# Side-chain changes in a minibinder against dipicolinate synthase subunit B

The target was dipicolinate synthase subunit B.

Target sequence: MTLENNKIGFAVTGSFCTHSKIKNIISQMCTDGYDITPIVSFNTASMDSRFGKSSVFLSDIEDITKKKPIMSIQDAEKIGPGNFLDALVIAPCTGNTLAKLTCGITDSPVLMAAKAHMRNEKPLIIAVSTNDAMGMNFQNIGRLFNTKNIYFVPFFQDDTNKKPRSLIADFELIPQTIKAALTGRQLQPVLKCKS

Starting binder sequence: GKEEEKMIVEVAEFILEQLEKAEAEVKRVARESKSPAKVAELKAKRDRTRARARQILEDAAKGDATISDAFDLEDLFEDFMQFLQQLLKEIDQ

Predicted starting complex, target first:
């Protein structure tokens, strides 16, 4: 183990139906030696759903990471001056989040963490998931893709016939994308065919 | 597949239920807010979220809904809820 840990911010938005998959990915990354700082959206922190209680999700994430999730804009803002993270991942990154990120809006803990982290010129990793990716958000994706230190989890069209403008990241490739980004490389191929 | 479609439908139905439960608070903001512009914005966010949820249910009935639809809807819903809570706090001050 080196003296420099792989300190990763993991920003989870309100993805009620995928909380189980996200927990598994974070758990595997912790097992692999990453030092994970969880950051959660307001709804993730506070809203129960048919998929489970927010308090259970937060407790599970804290048990897995050994860290209390960042749940406020004030705490997320502290990421910048402290320069604590080697990389930050947003998963999923929805169309609204892509637009706000492109415009520099920081009205959530996730968006504040992203802006603060980008000021440190360290990797930001985006796991796109939106039915508008190749619609109105295509210009936002293009701008973010052409921005230094921004990397994309490889993605594919999830339904080329019925939702031809929709893109979804392959969440299983989040760890590999982060590893590549830490060396300044975009994991390739970034454009996948659905298998 | 079929399990994924079921999850998408459950998200859309859940959000429609939450919008219904929030309607009393939206009406309170409409009565008590000093900002007609903020009330209009709140109602637009609610209406957009509701319309998207209904569209997803229609799409799911045709086998056309995707998991990205559910994620986008959840984000719209969060935006609405955050704004509603902000305006409720302003009224209570």
């Amino acid at each position: 183990m080196t003296l420099e840990n792989n300190k990763i911010g993991f920003a989870v938005t309100g993805s009620f139906c995928t909380h189980s998959k996200i927990k598994n990915i974070i758990s595997q990354m912790c097992t692999d030696g990453y030092d994970i700082t969880p950051i959660v959206s307001f709804n993730t922190a506070s809203m129960d759903s048919r998929f489970g209680k927010s308090s259970v999700f937060l407790s599970d994430i804290e048990d897995i990471t050994k860290k209390k999730p960042i749940m406020s804009i004030q705490d997320a803002e502290k990421i910048g001056p402290g320069n604590f993270l080697d990389a930050l991942v947003i998963a999923p990154c929805t169309g609204n989040t892509l637009a706000k990120l492109t415009c520099g809006i920081t009205d959530s803990p996730v968006l504040m963490a992203a802006k603060a982290h980008m000021r440190n010129e360290k990797p930001l990793i985006i796991a796109v998931s939106t039915n508008d990716a190749m619609g109105m958000n295509f210009q936002n994706i293009g701008r973010l893709f052409n921005t230094k230190n921004i990397y994309f989890v490889p993605f594919f069209q999830d339904d080329t016939n019925k939702k031809p403008r929709s893109l979804i990241a392959d969440f299983e490739l989040i760890p590999q994308t982060i590893k590549a980004a830490l060396t300044g490389r975009q994991l390739q191929p970034v454009l996948k065919c659905k298998s | 597949g079929k399990e994924e479609e079921k999850m998408i439908v459950e998200v859309a139905e859940f959000i429609l239920e939450q919008l219904e439960k929030a309607e009393a608070e939206v009406k309170r903001v409409a009565r008590e807010s000093k900002s007609p512009a903020k009330v209009a914005e709140l109602k637009a966010k609610r209406d957009r979220t509701r319309a998207r949820a209904r569209q997803i249910l229609e799409d799911a009935a045709k086998g056309d809904a995707t998991i990205s639809d559910a994620f986008d809807l959840e984000d719209l819903f969060e935006d609405f809820m955050q704004f509603l809570q902000q305006l409720l706090k302003e009224i209570d001050q």

All structures and binding effects described here were computed predictions, not measurements.

(1) The first candidate changed Q to N at position 82 of the starting design, which served as the template, meaning the best design so far. It was predicted to bind about equally well. Both amides rested against target F42, so shortening this side chain in the binder's third helix preserved its contact. Binder E13 and E17 lost their salt bridges to target R50, while E10 gained contact with that arginine. The template was retained.

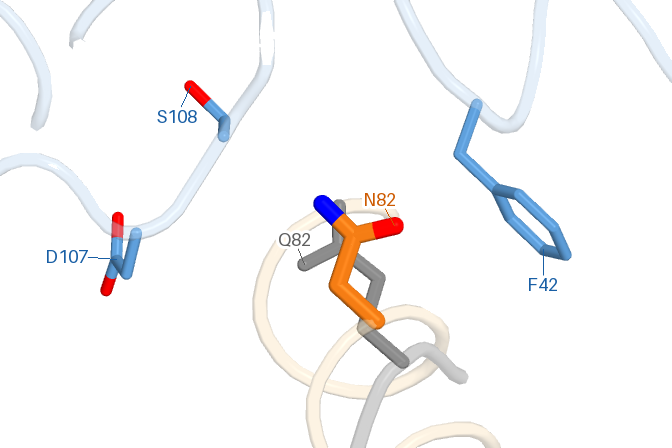
Q to N at position 82, with the old side chain in gray, the new one in orange, and target F42, D107 and S108 in blue. Here and below, any dashes link polar atoms that lie close in one sampled model; the discussion ignores those that don't recur across predictions.

(2) Judged against the template, D to E at position 64 conferred essentially no change in predicted binding. In the loop before the third helix, the aspartate had lain against target K162 and formed a salt bridge with it. Glutamate kept the contact without the bridge, suggesting that this charge pair contributed little. The change was not kept.

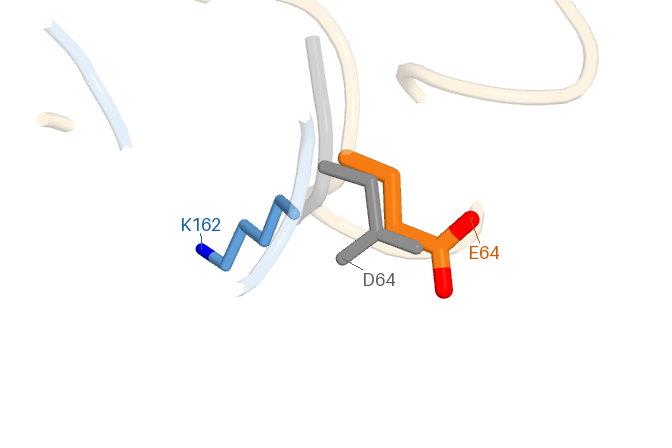
D to E at position 64, beside target K162.

(3) Carrying D to E at position 59, the binder formed a modelled interaction that roughly matched the template's. Either acid could reach from the second helix to pair with target K163, probably helped by the lysine's flexibility. The template kept D59.

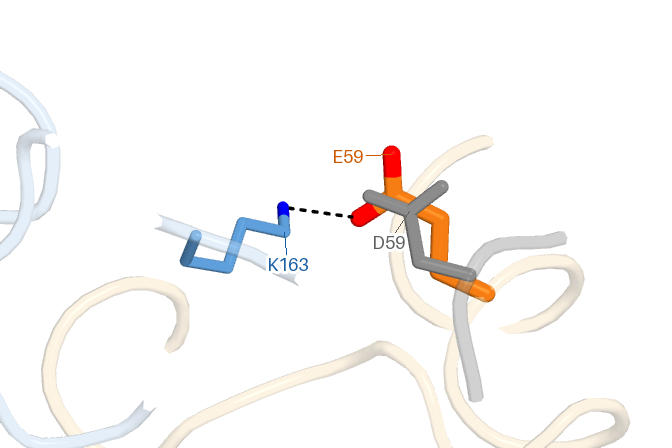
D to E at position 59, beside target K163.

(4) The candidate with E to W at position 74 showed about the same predicted binding. The glutamate, in the third helix, had sat against target G14, S15 and F16, hydrogen bonding to the backbone of the latter two. Tryptophan covered the same residues and bonded to the G14 backbone instead, which may have compensated. Binder E78 also lost its bond to the backbone of target F42. The change was set aside.

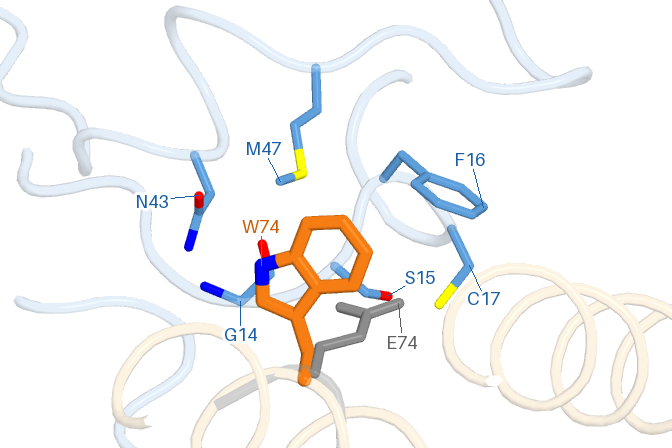
E to W at position 74, with target G14, S15, F16 and C17.

(5) Relative to the template, Q to E at position 55 was expected to be neutral for binding. Neither residue made a lasting contact with the target from this second-helix site, so the added charge had no evident partner. The template stayed as it was.

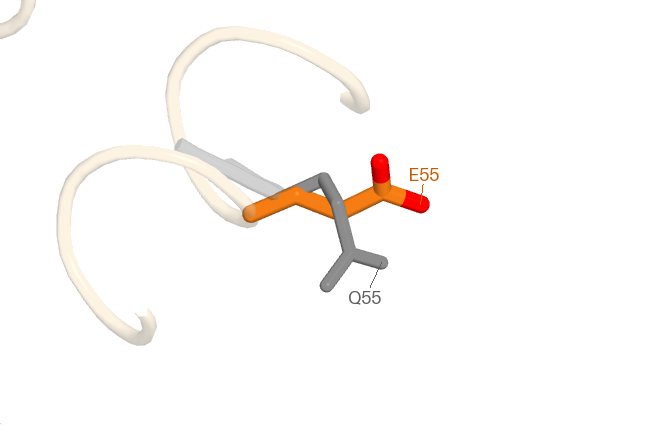
Q to E at position 55, with no target residue near enough to be drawn.

(6) As a variant of the template, the candidate combining F to P at position 14 and G to I at position 63 was predicted to be a far weaker binder. Binder F14 had nestled against target F16, M47, D48 and S49, whereas G63 only grazed target K162. The candidate could not be placed reliably on the target. Proline may have removed useful aromatic packing and disrupted the first helix, or isoleucine may have strained the loop, but their effects were not separated. Both were discarded.

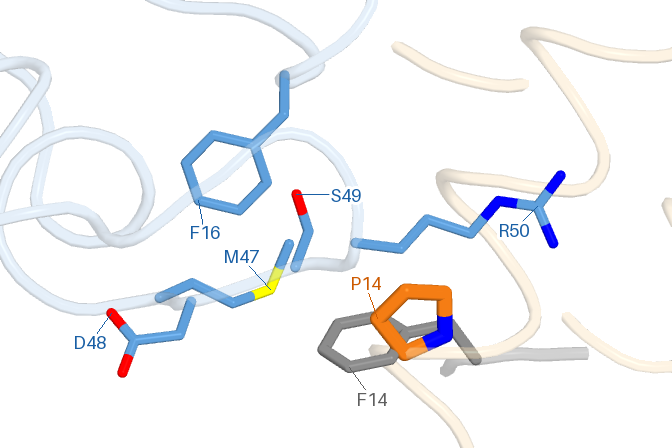
F to P at position 14, with target F16, M47, D48, S49 and R50.

(7) Judged against the template, E to S at position 74 left computed binding about level. Serine lost the glutamate's backbone hydrogen bonds and scarcely reached target G14, S15 and F16. New contacts, from binder F77 to target F16 and from binder Q85 to target F42, may have offset the loss. The template kept E74.

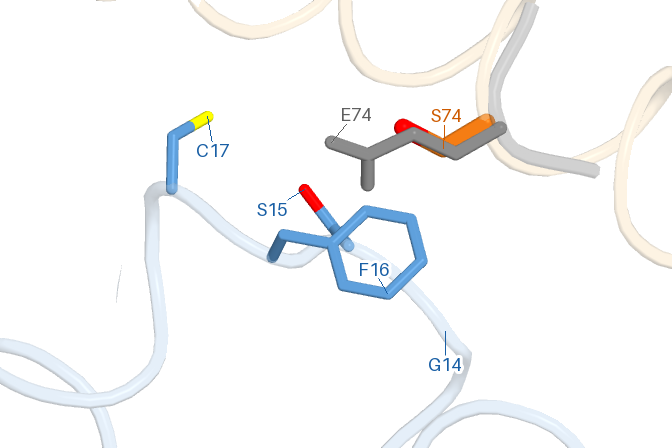
E to S at position 74, with target G14, S15, F16 and C17.

(8) Carrying D to L at position 64 and D to A at position 72, the binder formed a weaker predicted interaction than the template. Leucine still touched target K162 but could not form a salt bridge. In the third helix, D72 had hydrogen bonded to target T130 and the backbone of N131, whereas alanine merely brushed N131. Because the second candidate had lost the same bridge without penalty, the missing hydrogen bonds seemed the likelier cause, although neither change was tested alone. Neither was kept.

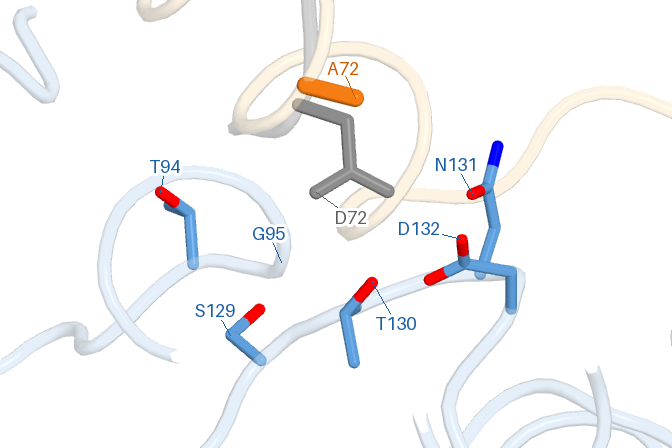
D to A at position 72, with target T94, G95, T130 and N131.

(9) The candidate with K to Q at position 62 and D to Q at position 64 showed essentially unchanged binding in the prediction. Position 62, at the end of the second helix, lost a marginal contact with target K162. Binder Q64 lay against that lysine without a salt bridge, and the backbone of binder G63 gained a hydrogen bond to it. The charge at position 64 again appeared dispensable, and the template stood.

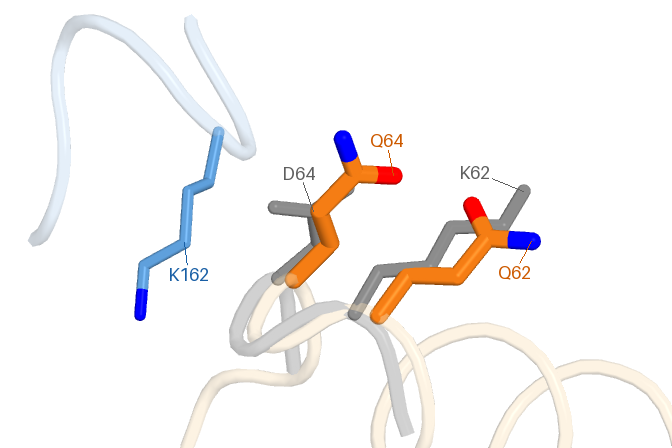
K to Q at position 62 and D to Q at position 64, beside target K162.

(10) Relative to the template, E to D at position 78 was predicted to benefit binding. This third-helix glutamate had hydrogen bonded to target S41 and the backbone of F42, while touching N43. Aspartate bonded to the backbones of both F42 and N43 and fitted against both residues. The shorter side chain plausibly held its carboxylate better at the start of this target helix, where exposed backbone amides can favor an acid. Contact with target N96 also passed from binder D75 to L76. This candidate became the template.

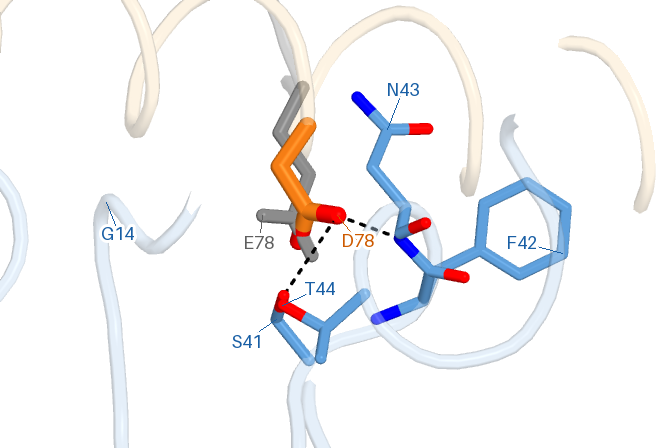
E to D at position 78, with target S41, F42, N43 and T44.

(11) As a variant of the new template, E to R at position 74 was computed to be a much weaker binder. The glutamate had bonded to the backbone of target S15, F16 and C17. Arginine touched target G14, F16 and M47 but made none of those bonds, as might be expected when a hydrogen-bond donor replaces an acceptor. Binder D78 also lost its bond to target F42, and binder F77 lost contact with target F16 and N43. The change was rejected.

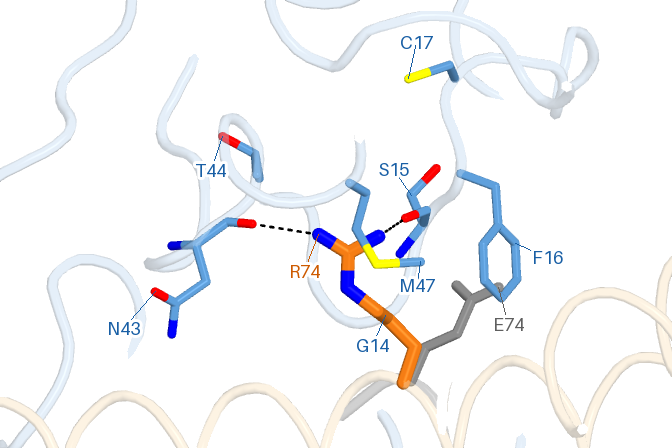
E to R at position 74, with target G14, S15, F16, C17 and M47.

(12) Judged against the template, D to P at position 64 conferred greatly diminished predicted binding. A backbone hydrogen bond replaced the packing and salt bridge with target K162, and the binder shifted on the target, its F14 losing contact with target F16 and M47. Since glutamate and glutamine had been tolerated here, the likely problem was proline's restriction of the loop backbone. The template kept D64.

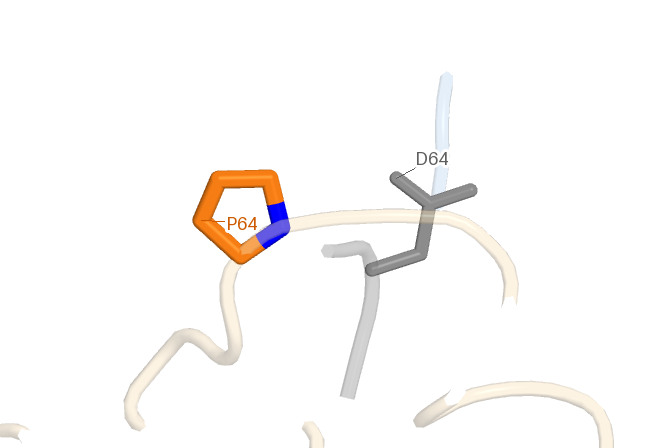
D to P at position 64, with the old binder superimposed on the new pose and no target residue near enough to be drawn.

(13) Carrying E to A at position 74, the binder formed a weaker modelled interaction than the template. Alanine still met target G14 and F16 but gave up the hydrogen bonds to the target backbone, while binder I15 gained contact with target F16. Serine had lost such bonds without cost in the starting design, so their value may have depended on the surroundings, which now included binder D78. The change was dropped.

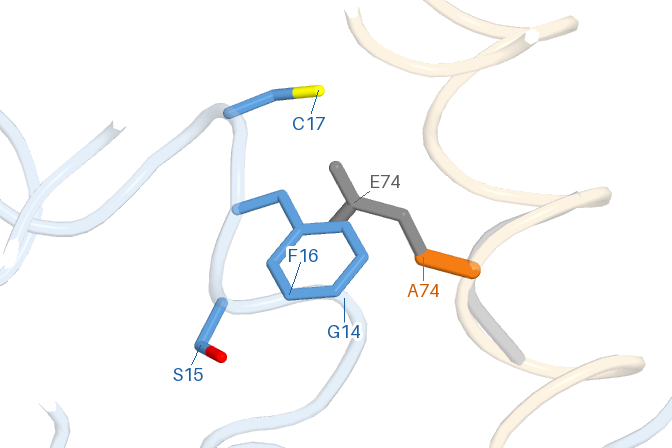
E to A at position 74, with target G14, S15, F16 and C17.

(14) The candidate with F to H at position 71 showed better predicted binding. The phenylalanine, in the third helix, had lain among target C17, T18, P92, S129 and F171. Histidine kept the last three contacts, touched S15, and hydrogen bonded to T18 and S129. A polar ring apparently suited a pocket lined with both hydroxyl and nonpolar groups. Nearby, binder S68 gained bonds to target S166 and the backbone of L167, and binder I67 met target I168. This candidate, with H71 and D78, became the template.

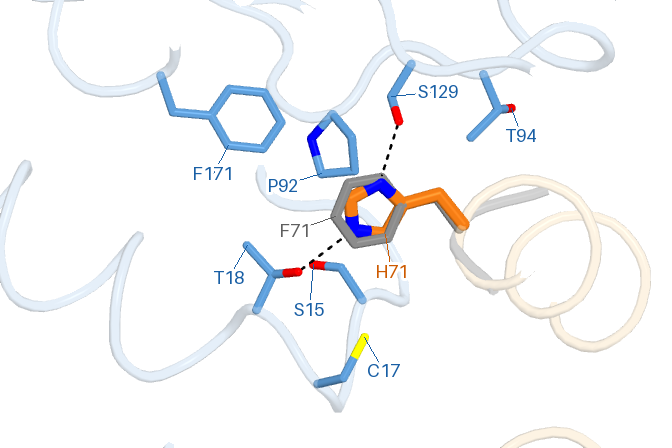
F to H at position 71, with target T18, P92, S129 and F171.

(15) Relative to this template, E to W at position 74 was predicted to be strongly detrimental. Tryptophan again covered target G14, S15 and F16, but this time no new hydrogen bond replaced those of the glutamate. Binder S68 also lost its bond to target D158, and binder V11 moved from target F51 to S15 and F16. The same change had been neutral in the starting design, suggesting that the interface with H71 and D78 accommodated it less readily. It was not kept.

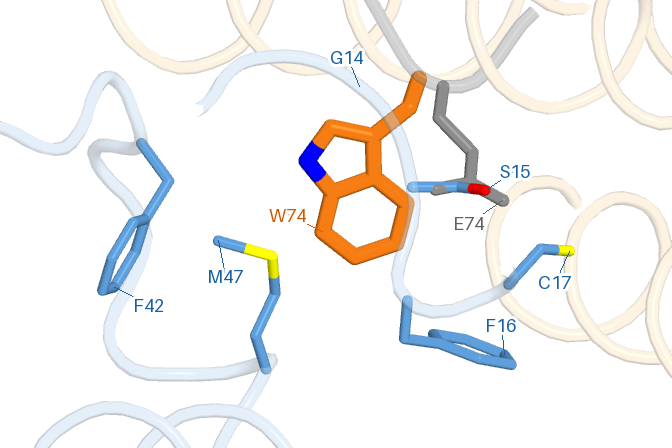
E to W at position 74, with target G14, S15, F16, F42 and M47.

(16) As a variant of the template, E to Q at position 13 was expected to be about as effective a binder. The first-helix glutamate had only skimmed target R50 in this template, and glutamine made no persistent contact, so there seemed to be little to lose. The template was unchanged.

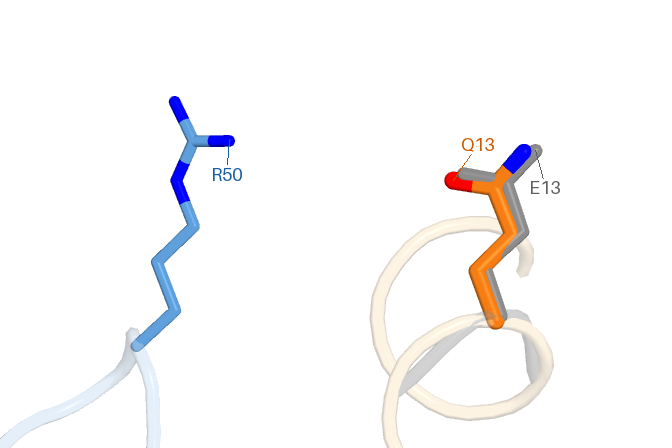
E to Q at position 13, with target R50.

(17) Judged against the template, I to M at position 67 together with S to T at position 68 conferred improved predicted binding. At the start of the third helix, methionine kept the isoleucine's contact with target I168 and also reached C17. Threonine retained the serine's hydrogen bond to target S166, lost those to S129, D158 and the L167 backbone, and extended its packing from T130 to S129, N131 and I168. Closer packing may have outweighed the lost bonds, though neither change could be credited alone. Both were carried forward.

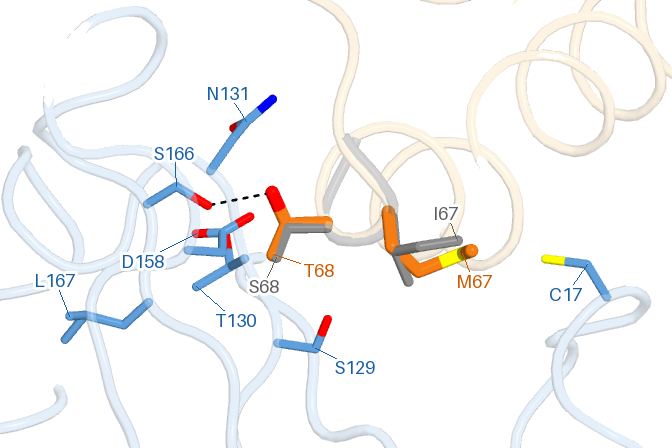
I to M at position 67 and S to T at position 68, with target C17, S129, T130, N131 and S166.

(18) Carrying E to K at position 74 and F to L at position 77, the binder formed a far weaker predicted interaction than the template. Lysine remained against target G14, S15 and F16 without the glutamate's backbone bonds. One helical turn along, the phenylalanine had pressed against target F16, N43 and M47, whereas leucine hardly reached the latter two. The result resembled that for arginine at position 74, but the lost aromatic packing could also have contributed. Both changes were rejected.

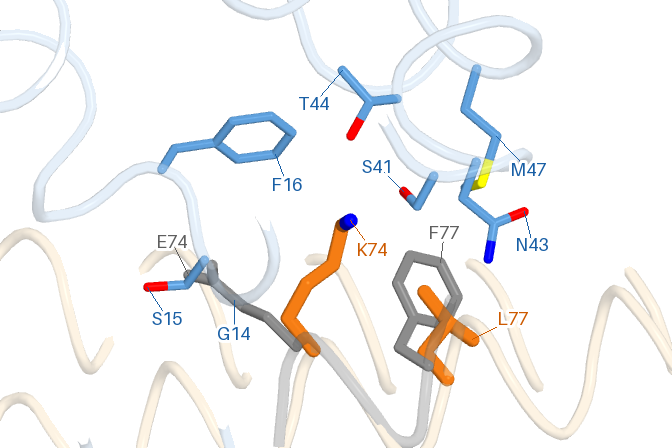
E to K at position 74 and F to L at position 77, with target G14, S15, F16, N43 and M47.

The best design overall was candidate 17, which differed from the start in carrying M67, T68, H71 and D78 and was predicted to bind far better, with a confidently modelled interface.

Final binder sequence: GKEEEKMIVEVAEFILEQLEKAEAEVKRVARESKSPAKVAELKAKRDRTRARARQILEDAAKGDATMTDAHDLEDLFDDFMQFLQQLLKEIDQ

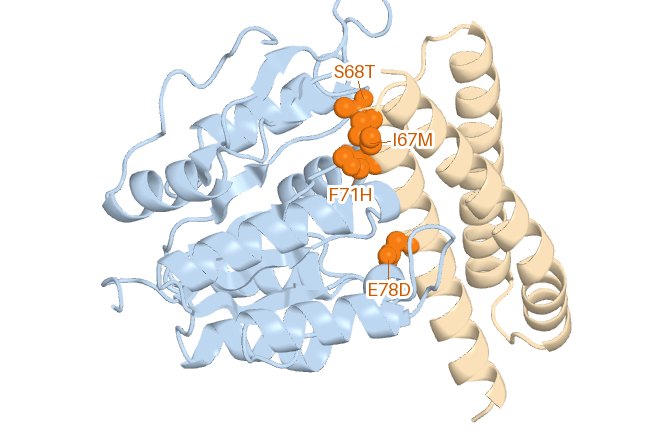
The final complex, with the target in pale blue, the binder in pale orange, and the side chains that differ from the start as orange spheres.

The predictions favored an interface carried mainly by the binder's third helix, with acids directed at the target backbone. These were a short aspartate at position 78 for target F42 and N43, glutamate at 74 for target S15 and F16, and probably aspartate at 72 for target T130 and N131. Position 71 favored a ring that could also hydrogen bond, and methionine and threonine were preferred as a pair at 67 and 68. Binder F14 and F77 supplied aromatic packing against target F16 and M47 and appeared worth keeping, although each was changed only alongside another residue.

The changes tried at binder positions 13, 55, 59, 62 and 82 made little predicted difference, as did removing the charge at 64 with glutamine. The predictions argued against proline in the loop at position 64 and against combining proline at 14 with isoleucine at 63. Once D78 was in place, they also disfavored every replacement tried for E74, whether small, bulky or positively charged.